Fitting a small helical binder to a charged bacterial surface

A surface crowded with charges is an awkward place to bind. Water already solvates it well, so a binder must replace the hydrogen bonds it displaces and put opposite charges in the right places. This site, on a bacterial YkgJ family cysteine cluster protein, mixed glutamates, lysines and arginines with a few aromatic and aliphatic side chains.

The target sequence: MKNITSELDSILKQYSSFEIRVGKAIGDICAKHCSVCSSVCCKPEFCRETIESSFLSLLNKKFPPVSGYSKKGGWLTETGCILSAGRPPVCYEYLCSSIMEVQPDDMHRYVINVLSMLVSHIGKYTLGRRHLIEILDEKELKKLKIIRFKKQLNEAETAFNAFKSYIKNEYLDKTSLQAFEKIVSPPDSIIVTLHSTCQSVCRV

The starting design, a 76-residue minibinder: MDDSELGEIYYQIRKFIRKLIKALDDGDIDVDEAFDRAIAYAAELPSDEFKQEFLNYMYDRIDEEVFEELRRRILR

The two are predicted to dock like this:
């Protein structure tokens, strides 16, 4: 606590704030399946990353869960993961096939995939080419630069706002697509559709 | 293979890559040695699906030129 740089403290606050907001949005999408089926959304094997990562360990101290880590189940209970922040990014990325299968089309699947990748995105390139959660030595956290983190965060925030607009309005404009593309490349089927739509309605 | 075994393999892929990139960044190994270790590890992966996951995780962690050669060698 006393040895946290002002840059690291700012990164911890901004990362956790963003993670919590995205986690709620993912949870809202998953709520039908989580409340109906018995399967757990995340895998206990990945929970070890919360112990190994110096950054996630600091988040767990800042947002302490109500119960302890279990060697067998990690942070998972019958009602889901007890962490509010500091989950391994991979836990947001692996949406079950049941959720993806019920989506109306490839555009909805793409937009949900963008959402699933946002937490991973904000940690990229923070120390060289390493991701934030990959920093195992706490001393290296003191080398983090807020400018590098803010670039990834700004891209993810923009994409998250475009996601919220898309879910509300079911319309994807060029600016939203550009924001999504910084996170995840769209599949070919979506690219062809968007190019056709843009050509028919867009005027130079 | 059951869900626990799949999850363990994906976790081990990520762990290997994290250690490899840290060794490269710290100067403990050079790019040629990192490349050789990556090839040797990926050769032992049980399917093209796991090899693709390995490559996906490596993608943003090394220079594009090195990555494309790695991809060519692993997915031959």
């Amino acid at each position: 606590m006393k040895n946290i740089t002002s840059e690291l403290d700012s990164i911890l606050k901004q990362y956790s704030s963003f993670e919590i907001r995205v986690g709620k949005a993912i949870g809202d999408i998953c709520a039908k399946h989580c409340s109906v089926c018995s399967s757990v959304c995340c895998k206990p094997e990945f929970c070890r990353e919360t112990i190994e990562s110096s950054f996630l360990s600091l988040l767990n101290k800042k947002f302490p869960p109500v119960s302890g880590y279990s060697k067998k189940g990690g942070w998972l209970t019958e009602t889901g993961c007890i962490l509010s922040a500091g989950r391994p990014p991979v836990c947001y990325e692996y949406l079950c096939s049941s959720i993806m299968e019920v989506q109306p089309d490839d555009m909805h699947r793409y937009v949900i995939n963008v959402l699933s990748m946002l937490v991973s995105h904000i940690g990229k390139y923070t120390l060289g080419r390493r991701h934030l959660i990959e920093i195992l030595d706490e001393k290296e956290l003191k080398k983090l630069k807020i400018i590098r983190f803010k670039k990834q965060l700004n891209e993810a925030e923009t994409a998250f706002n475009a996601f919220k607009s898309y879910i509300k309005n079911e319309y994807l404009d060029k600016t939203s697509l550009q924001a999504f593309e910084k996170i995840v490349s769209p599949p070919d089927s979506i690219i062809v559709t968007l190019h056709s739509t843009c050509q028919s309605v867009c005027r130079v | 293979m059951d869900d626990s075994e799949l999850g363990e393999i994906y976790y081990q892929i990520r762990k290997f890559i994290r250690k490899l990139i840290k060794a490269l960044d710290d100067g403990d190994i050079d790019v040629d040695e990192a490349f050789d270790r990556a090839i040797a590890y990926a050769a032992e992966l049980p399917s093209d699906e796991f090899k693709q996951e390995f490559l996906n995780y490596m993608y943003d962690r090394i220079d594009e030129e090195v990555f494309e050669e790695l991809r060519r060698r692993i997915l031959r």

All structures and binding effects here are model predictions, not experimental findings.

The binder's first helix lay along the target's Phe46, Arg48, Glu49 and Glu52 and reached toward Arg130 and Glu140. Its third helix met the target's Tyr94, Lys124, Tyr125 and Glu134. Each variant added swaps to the running best, initially the starting design.

With Phe35Ile and Ile62Val, the complex was predicted to be tighter than with the starting design. Position 35, in the second helix, had no lasting target contact either way, and loop position 62 only grazed the target's Arg129 before and after. Elsewhere, the binder's Arg14 settled against the target's Phe46, while its Glu53 lost a hydrogen bond to Tyr94. These contacts did not clearly explain the gain. Both swaps were carried forward.

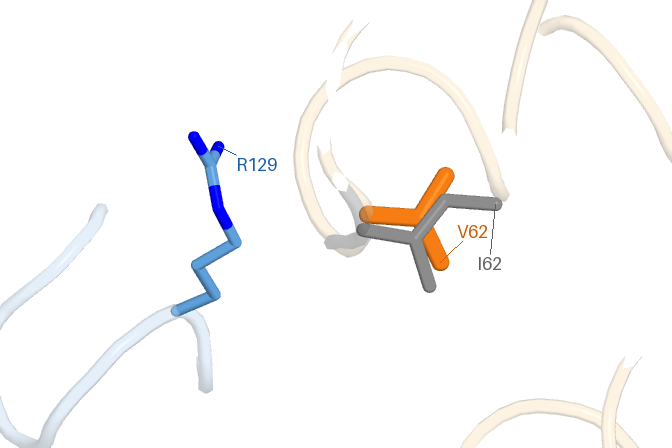
Ile62Val beside the target's Arg129, with the old side chain gray, the new one orange and target residues blue. The close-ups each come from a single predicted structure, whose polar contacts are dashed; the discussion ignores those that don't recur across predictions.

With Ser4Gln and Arg14Ala applied, predicted binding was greatly reduced. In the first helix, Ser4 had hydrogen-bonded to the target's Glu45, and Arg14 had rested against its Phe46 and Val90. The variant could not be placed reliably on the target. Alanine lacks arginine's reach and charge, a plausible cause, though the longer glutamine may also have mattered.

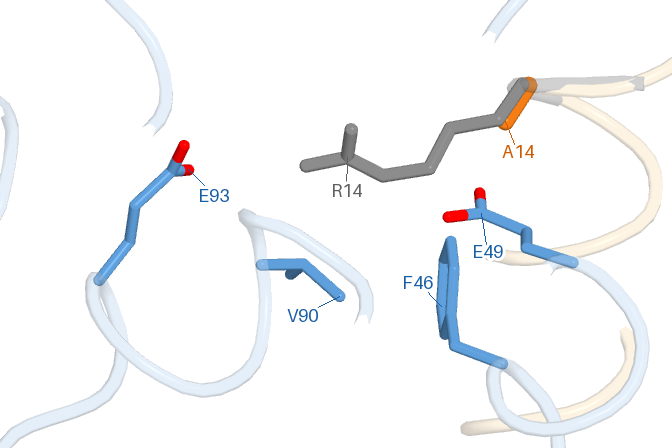
Arg14Ala with the target's Phe46, Glu49, Val90 and Glu93.

According to the prediction, the Lys22Asp and Arg61Asn variant bound far worse than the running best. Lys22, in the first helix, had formed a salt bridge with the target's Glu140 despite the nearby Arg130, and Arg61, in the third, had paired with Glu134. No dependable binding mode emerged. Both swaps took positive charge away from glutamates, and aspartate might have repelled Glu140 outright.

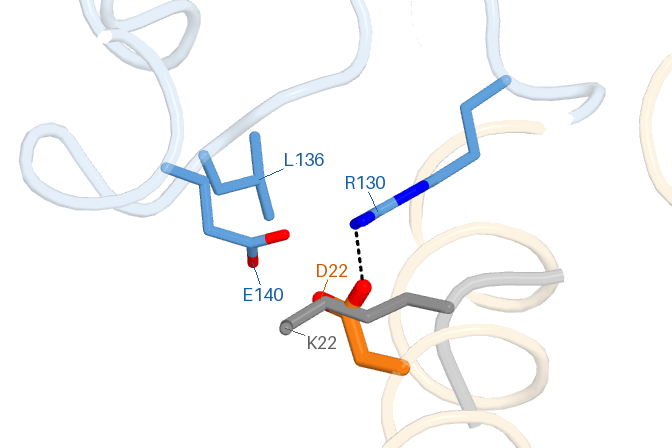
Lys22Asp with the target's Arg130, Leu136 and Glu140.

The Gly7Leu and Glu8Gln mutant was expected to bind much less avidly than the running best. Gly7 had skimmed the target's Lys43, Glu45 and Phe46, while Glu8 made a salt bridge with its Arg48. The variant's position was uncertain. Leucine may have been too bulky where the first helix passed so close, and neutral glutamine could not keep the ion pair.

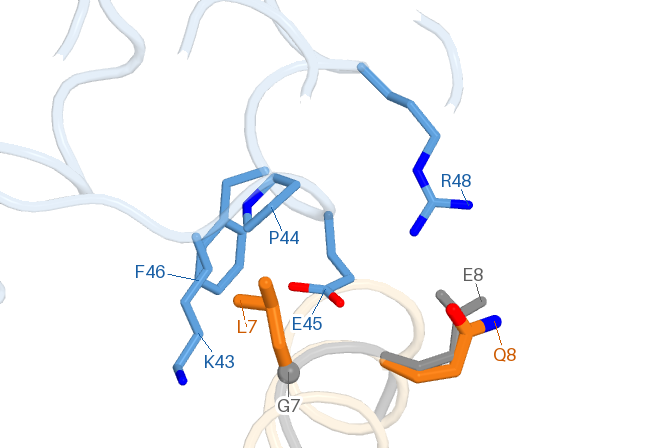
Gly7Leu and Glu8Gln laid onto the earlier design's pose, with the target's Lys43, Pro44, Glu45, Phe46 and Arg48.

The Tyr11Leu and Arg18Ile variant was modelled as binding far worse. Tyr11 had nestled among the target's Glu45, Phe46, Arg48, Glu49 and Glu52, hydrogen-bonding to Glu52. Arg18, two turns along the helix, had paired with Glu49 and leaned on Glu134. No trustworthy complex appeared, perhaps because purely greasy side chains offered these carboxylates nothing in exchange for their water.

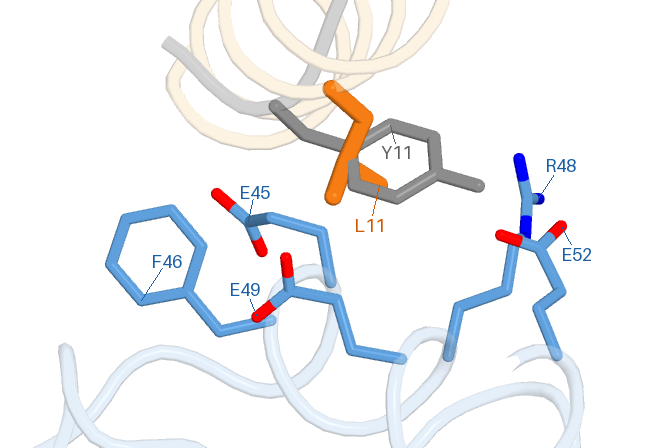
Tyr11Leu with the target's Glu45, Phe46, Arg48, Glu49 and Glu52.

For Tyr11Glu with Tyr57Trp, predicted affinity was far lower than for the running best. The new contacts could not be determined. Glutamate replaced Tyr11's broad ring with a negative charge, probably unwelcome among the target's glutamates. In the third helix, tryptophan removed the hydroxyl-bearing side chain that had hydrogen-bonded to the target's Glu134. Either could have contributed.

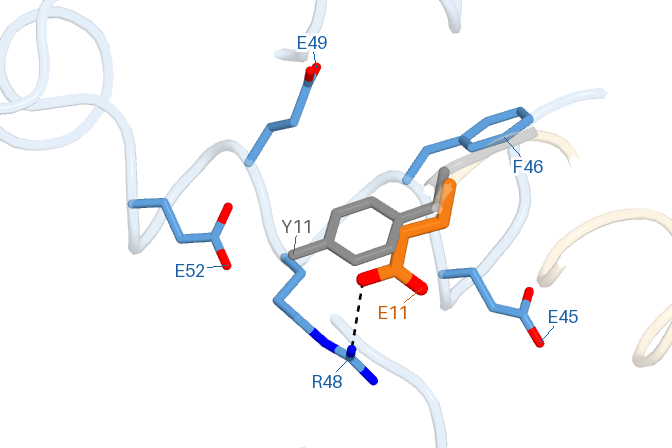
Tyr11Glu with the target's Glu45, Phe46, Arg48, Glu49 and Glu52.

A binder bearing Glu8Lys and Arg14Lys was predicted to form a much looser complex. It found no convincing placement. Lys8 put a positive charge where glutamate had paired with the target's Arg48. Lys14 kept its charge but lacked the flat guanidinium group that may have helped arginine lie against the target's Phe46 and Val90. With the charge reversal alongside it, this conservative swap could not be judged alone.

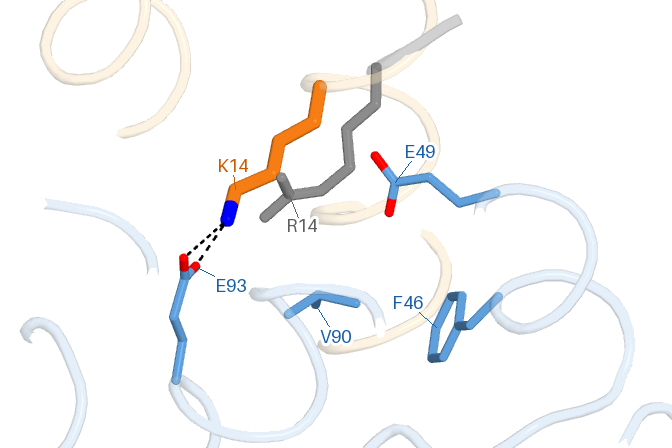
Arg14Lys with the target's Phe46, Glu49, Val90 and Glu93.

With Arg18Tyr and Val62Glu applied, computed binding was reduced. Tyr18 gave up arginine's salt bridge to the target's Glu49, instead lying against Glu134 and Leu136 and hydrogen-bonding to the Glu134 backbone. Glu62 rested on the target's Tyr125. The binder gained contacts with Arg129, but its Lys22 lost the salt bridge to Glu140, and its Tyr57 and Asp60 lost hydrogen bonds. The added packing apparently did not repay those polar losses.

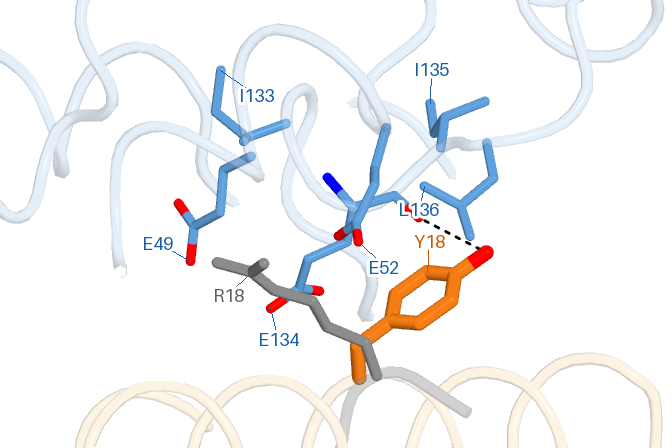
Arg18Tyr with the target's Glu49, Glu52, Ile133, Glu134, Ile135 and Leu136.

The prediction had the Arg18Asn and Lys22Tyr variant binding far worse than the running best. The original side chains had reached from the first helix to the target's Glu49 and Glu140, respectively. Neither replacement could form a salt bridge, which may be why no reliable arrangement was found.

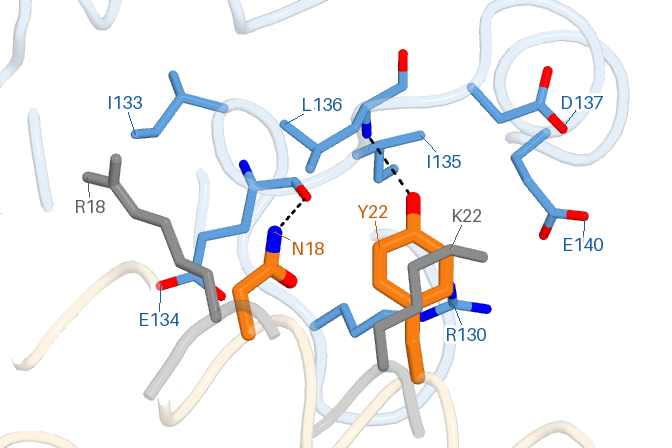
Lys22Tyr and Arg18Asn with the target's Arg130, Ile133, Glu134, Ile135, Leu136, Asp137 and Glu140.

The Tyr11Ala and Arg61Trp mutant was expected to bind far less avidly. Its docking was unresolved. Alanine removed the ring and hydroxyl that had engaged the target's stretch from Glu45 to Glu52, while tryptophan replaced a salt bridge partner of Glu134 with a bulky, neutral ring. Lost packing at one position and crowding at the other were both plausible.

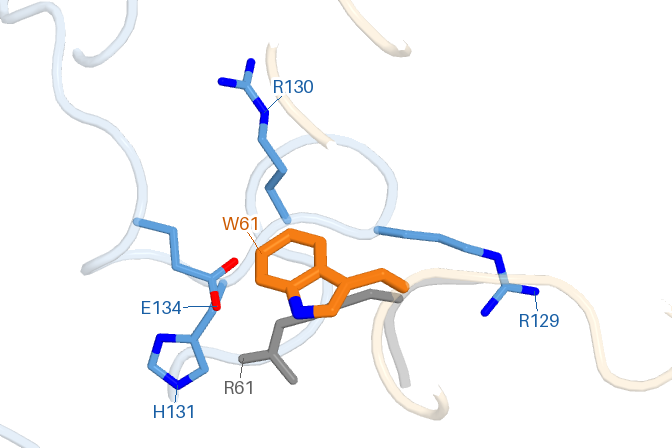
Arg61Trp laid onto the earlier design's pose, with the target's Arg129, Arg130, His131 and Glu134.

The Tyr57Arg and Arg61His variant was predicted to bind better. Tyr57 had hydrogen-bonded to the target's Glu134, whereas Arg57 formed a salt bridge with Glu93 and a hydrogen bond to Tyr94. His61 stayed with Glu134, trading arginine's salt bridge for a hydrogen bond and close packing. The third helix thus served both glutamates, a likely source of the gain. The binder's Ile21 and Leu24 also met the target's Arg129, although Arg18 lost its bridge to Glu49. Both swaps joined the running best.

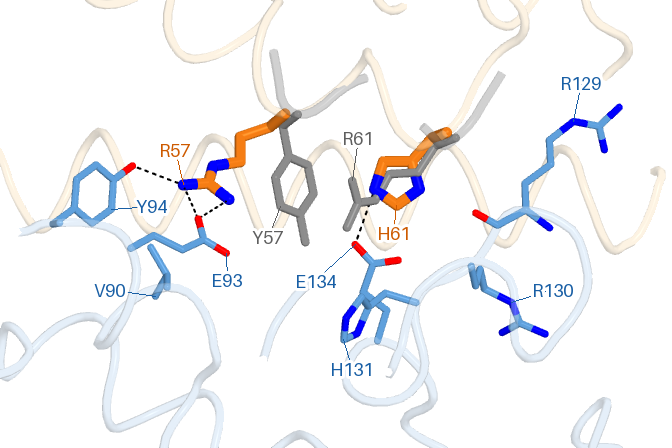
Arg61His and Tyr57Arg with the target's Val90, Glu93, Tyr94, Arg129, Arg130, His131 and Glu134.

For Glu8Asp with Glu53Gln, modelled affinity was lower than for the new running best. Asp8 kept the charge but lost the salt bridge to the target's Arg48, perhaps because it was too short. In the third helix, Glu53 had been hydrogen-bonding to the target's Tyr94 again, but Gln53 only brushed Tyr94 and Phe46. The binder shifted, and its Ser4 lost hold of Glu45.

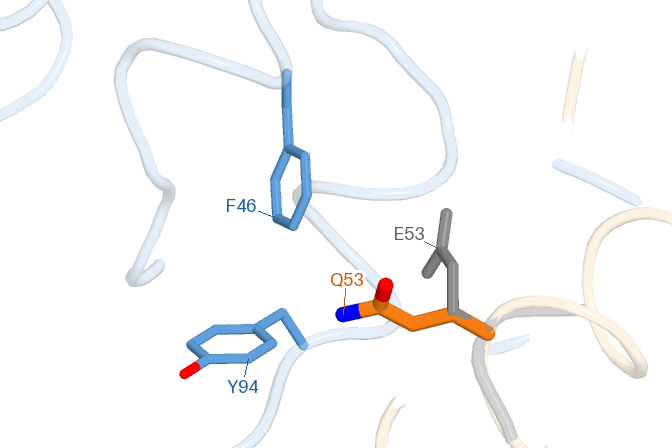
Glu53Gln with the target's Phe46 and Tyr94, the old binder laid onto the new pose.

With Arg14Tyr and Lys22Asp, the complex was predicted to be far looser. In the running best, Arg14 both contacted the target's Phe46 and Val90 and paired with its Glu49. Tyrosine might have mimicked the packing, but not the charge, and Asp22 again removed the partner of the target's Glu140. The variant had no credible placement to tell these effects apart.

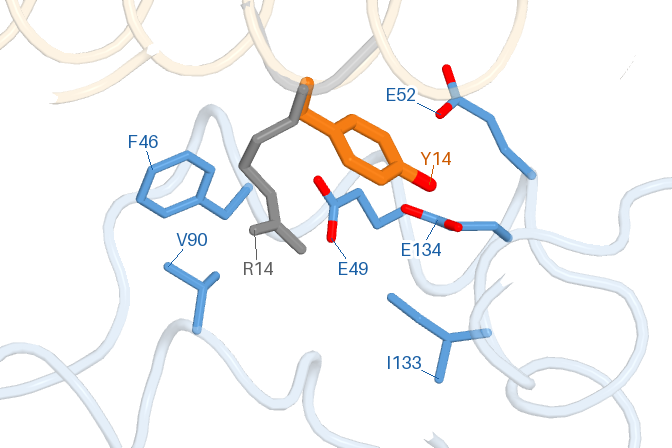
Arg14Tyr laid onto the earlier design's pose, with the target's Phe46, Glu49, Glu52, Val90, Ile133 and Glu134.

With Arg18Asn and Asp60Tyr applied, predicted binding fell sharply. Arg18 had been pairing with the target's Glu52, whereas Asn18 made only a hydrogen bond to the Glu134 backbone. Asp60, in the third helix, had held the target's Lys124 by a salt bridge and Tyr125 by a backbone hydrogen bond. Tyr60 instead hydrogen-bonded to Glu93 and lay against Ser120 and His131. The binder moved, suggesting that the lost ion pairs had helped to align it.

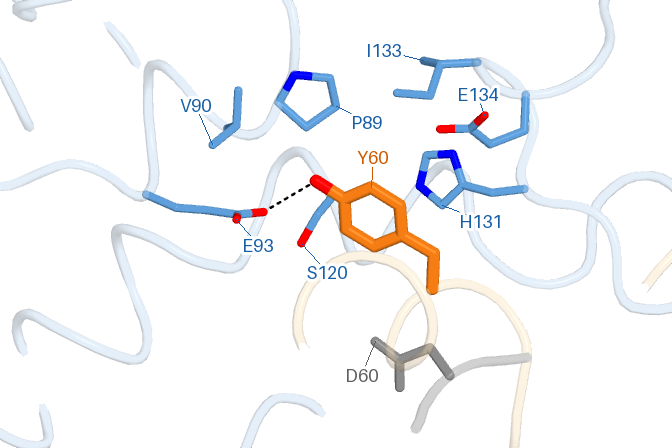
Asp60Tyr with the target's Pro89, Val90, Glu93, Ser120, His131, Ile133 and Glu134.

According to the prediction, the Tyr11Met and Asp26Lys variant bound far worse. Met11 only grazed the target's Glu45 and Arg48, without tyrosine's hydrogen bond to Glu52. Lys26 removed a like-charge encounter with the target's Glu140 but found no lasting partner. The binder shifted, pulling its Arg14 off Phe46 and Val90. A flexible chain seemed a poor substitute for the ring, though the second swap clouded that reading.

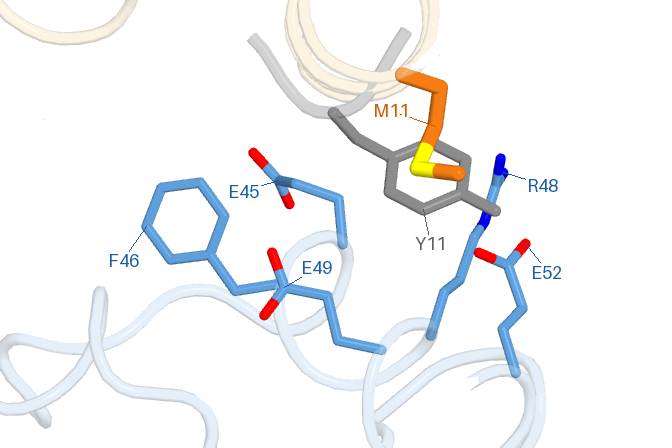
Tyr11Met with the target's Glu45, Phe46, Arg48, Glu49 and Glu52.

The Leu6Ile and Tyr10Gln mutant was expected to bind more avidly than the running best. Both positions lay early in the first helix. Leu6 had made no lasting contact, and Ile6 just reached the target's Lys43. Tyr10 had rested on the target's Phe46; Gln10 kept that contact, added Tyr94 and hydrogen-bonded to Lys43. Its slim chain and polar tip plausibly suited this mixed patch, even though the binder's Tyr11 drew away from Glu45 and Phe46. Both swaps were kept.

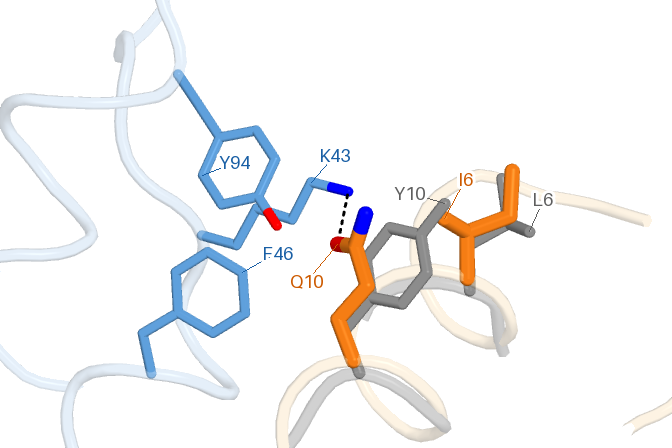
Tyr10Gln and Leu6Ile with the target's Lys43, Phe46 and Tyr94.

The Glu8Lys and Asp60Gln variant was computed to bind worse. Lys8 had no steady partner in place of the target's Arg48, and Gln60 left the target's Lys124 and Tyr125 to rest against His131. The binder shifted, losing the hydrogen bonds from its Ser4 to Glu45 and its Gln10 to Lys43. The two carboxylates had probably helped to pin it in place.

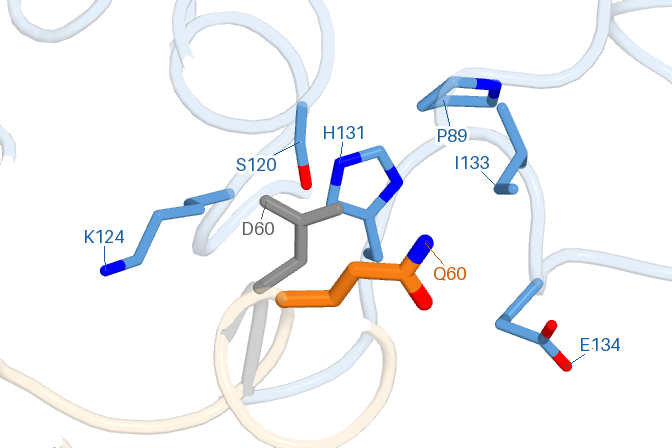
Asp60Gln with the target's Pro89, Ser120, Lys124, His131, Ile133 and Glu134, the old binder laid onto the new pose.

The best design overall carried Leu6Ile, Tyr10Gln, Phe35Ile, Tyr57Arg, Arg61His and Ile62Val. It was predicted to bind far better than the starting design, with a confidently modelled interface.

Its sequence: MDDSEIGEIQYQIRKFIRKLIKALDDGDIDVDEAIDRAIAYAAELPSDEFKQEFLNRMYDHVDEEVFEELRRRILR

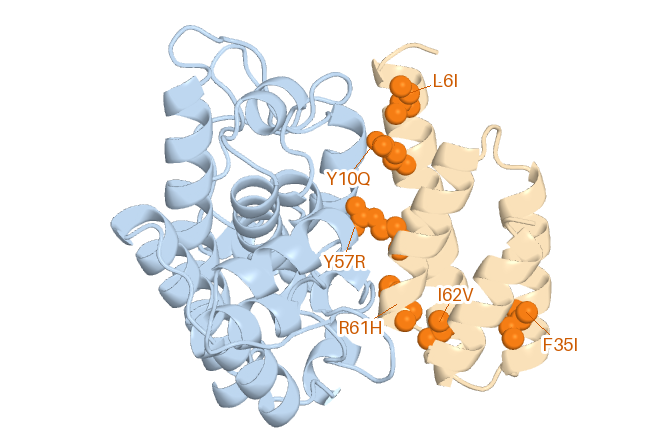
The whole final complex, with the target pale blue, the binder pale orange and side chains that differ from the start as orange spheres.

Because the swaps came in pairs, no single residue's contribution was isolated, but the predictions favored a consistent pattern. On the binder's first helix, they favored Tyr11, with a ring to lie against the target's Arg48 and Glu49 and a hydroxyl for Glu52. They also favored long positive side chains: Arg14 across the target's Phe46, Val90 and Glu49, Arg18 at Glu52, and Lys22 at Glu140. Nearby, a small Gly7 and a polar Gln10 fitted beside the target's Lys43 and Phe46.

On the third helix, the favored pair was Arg57 for the target's Glu93 and the hydrogen-bonding His61 for its Glu134. The target's positive charges were met by binder carboxylates: Glu8 for Arg48, Asp60 for Lys124, and the untested Asp25 for Arg129 and Arg130. The predictions argued against replacing Tyr11 with aliphatic or acidic side chains, shortening or reversing Glu8, and giving up the charges at binder positions 14, 18, 22 and 60. Above all, they favored side chains able to pack closely while bringing a polar tip to a matching partner.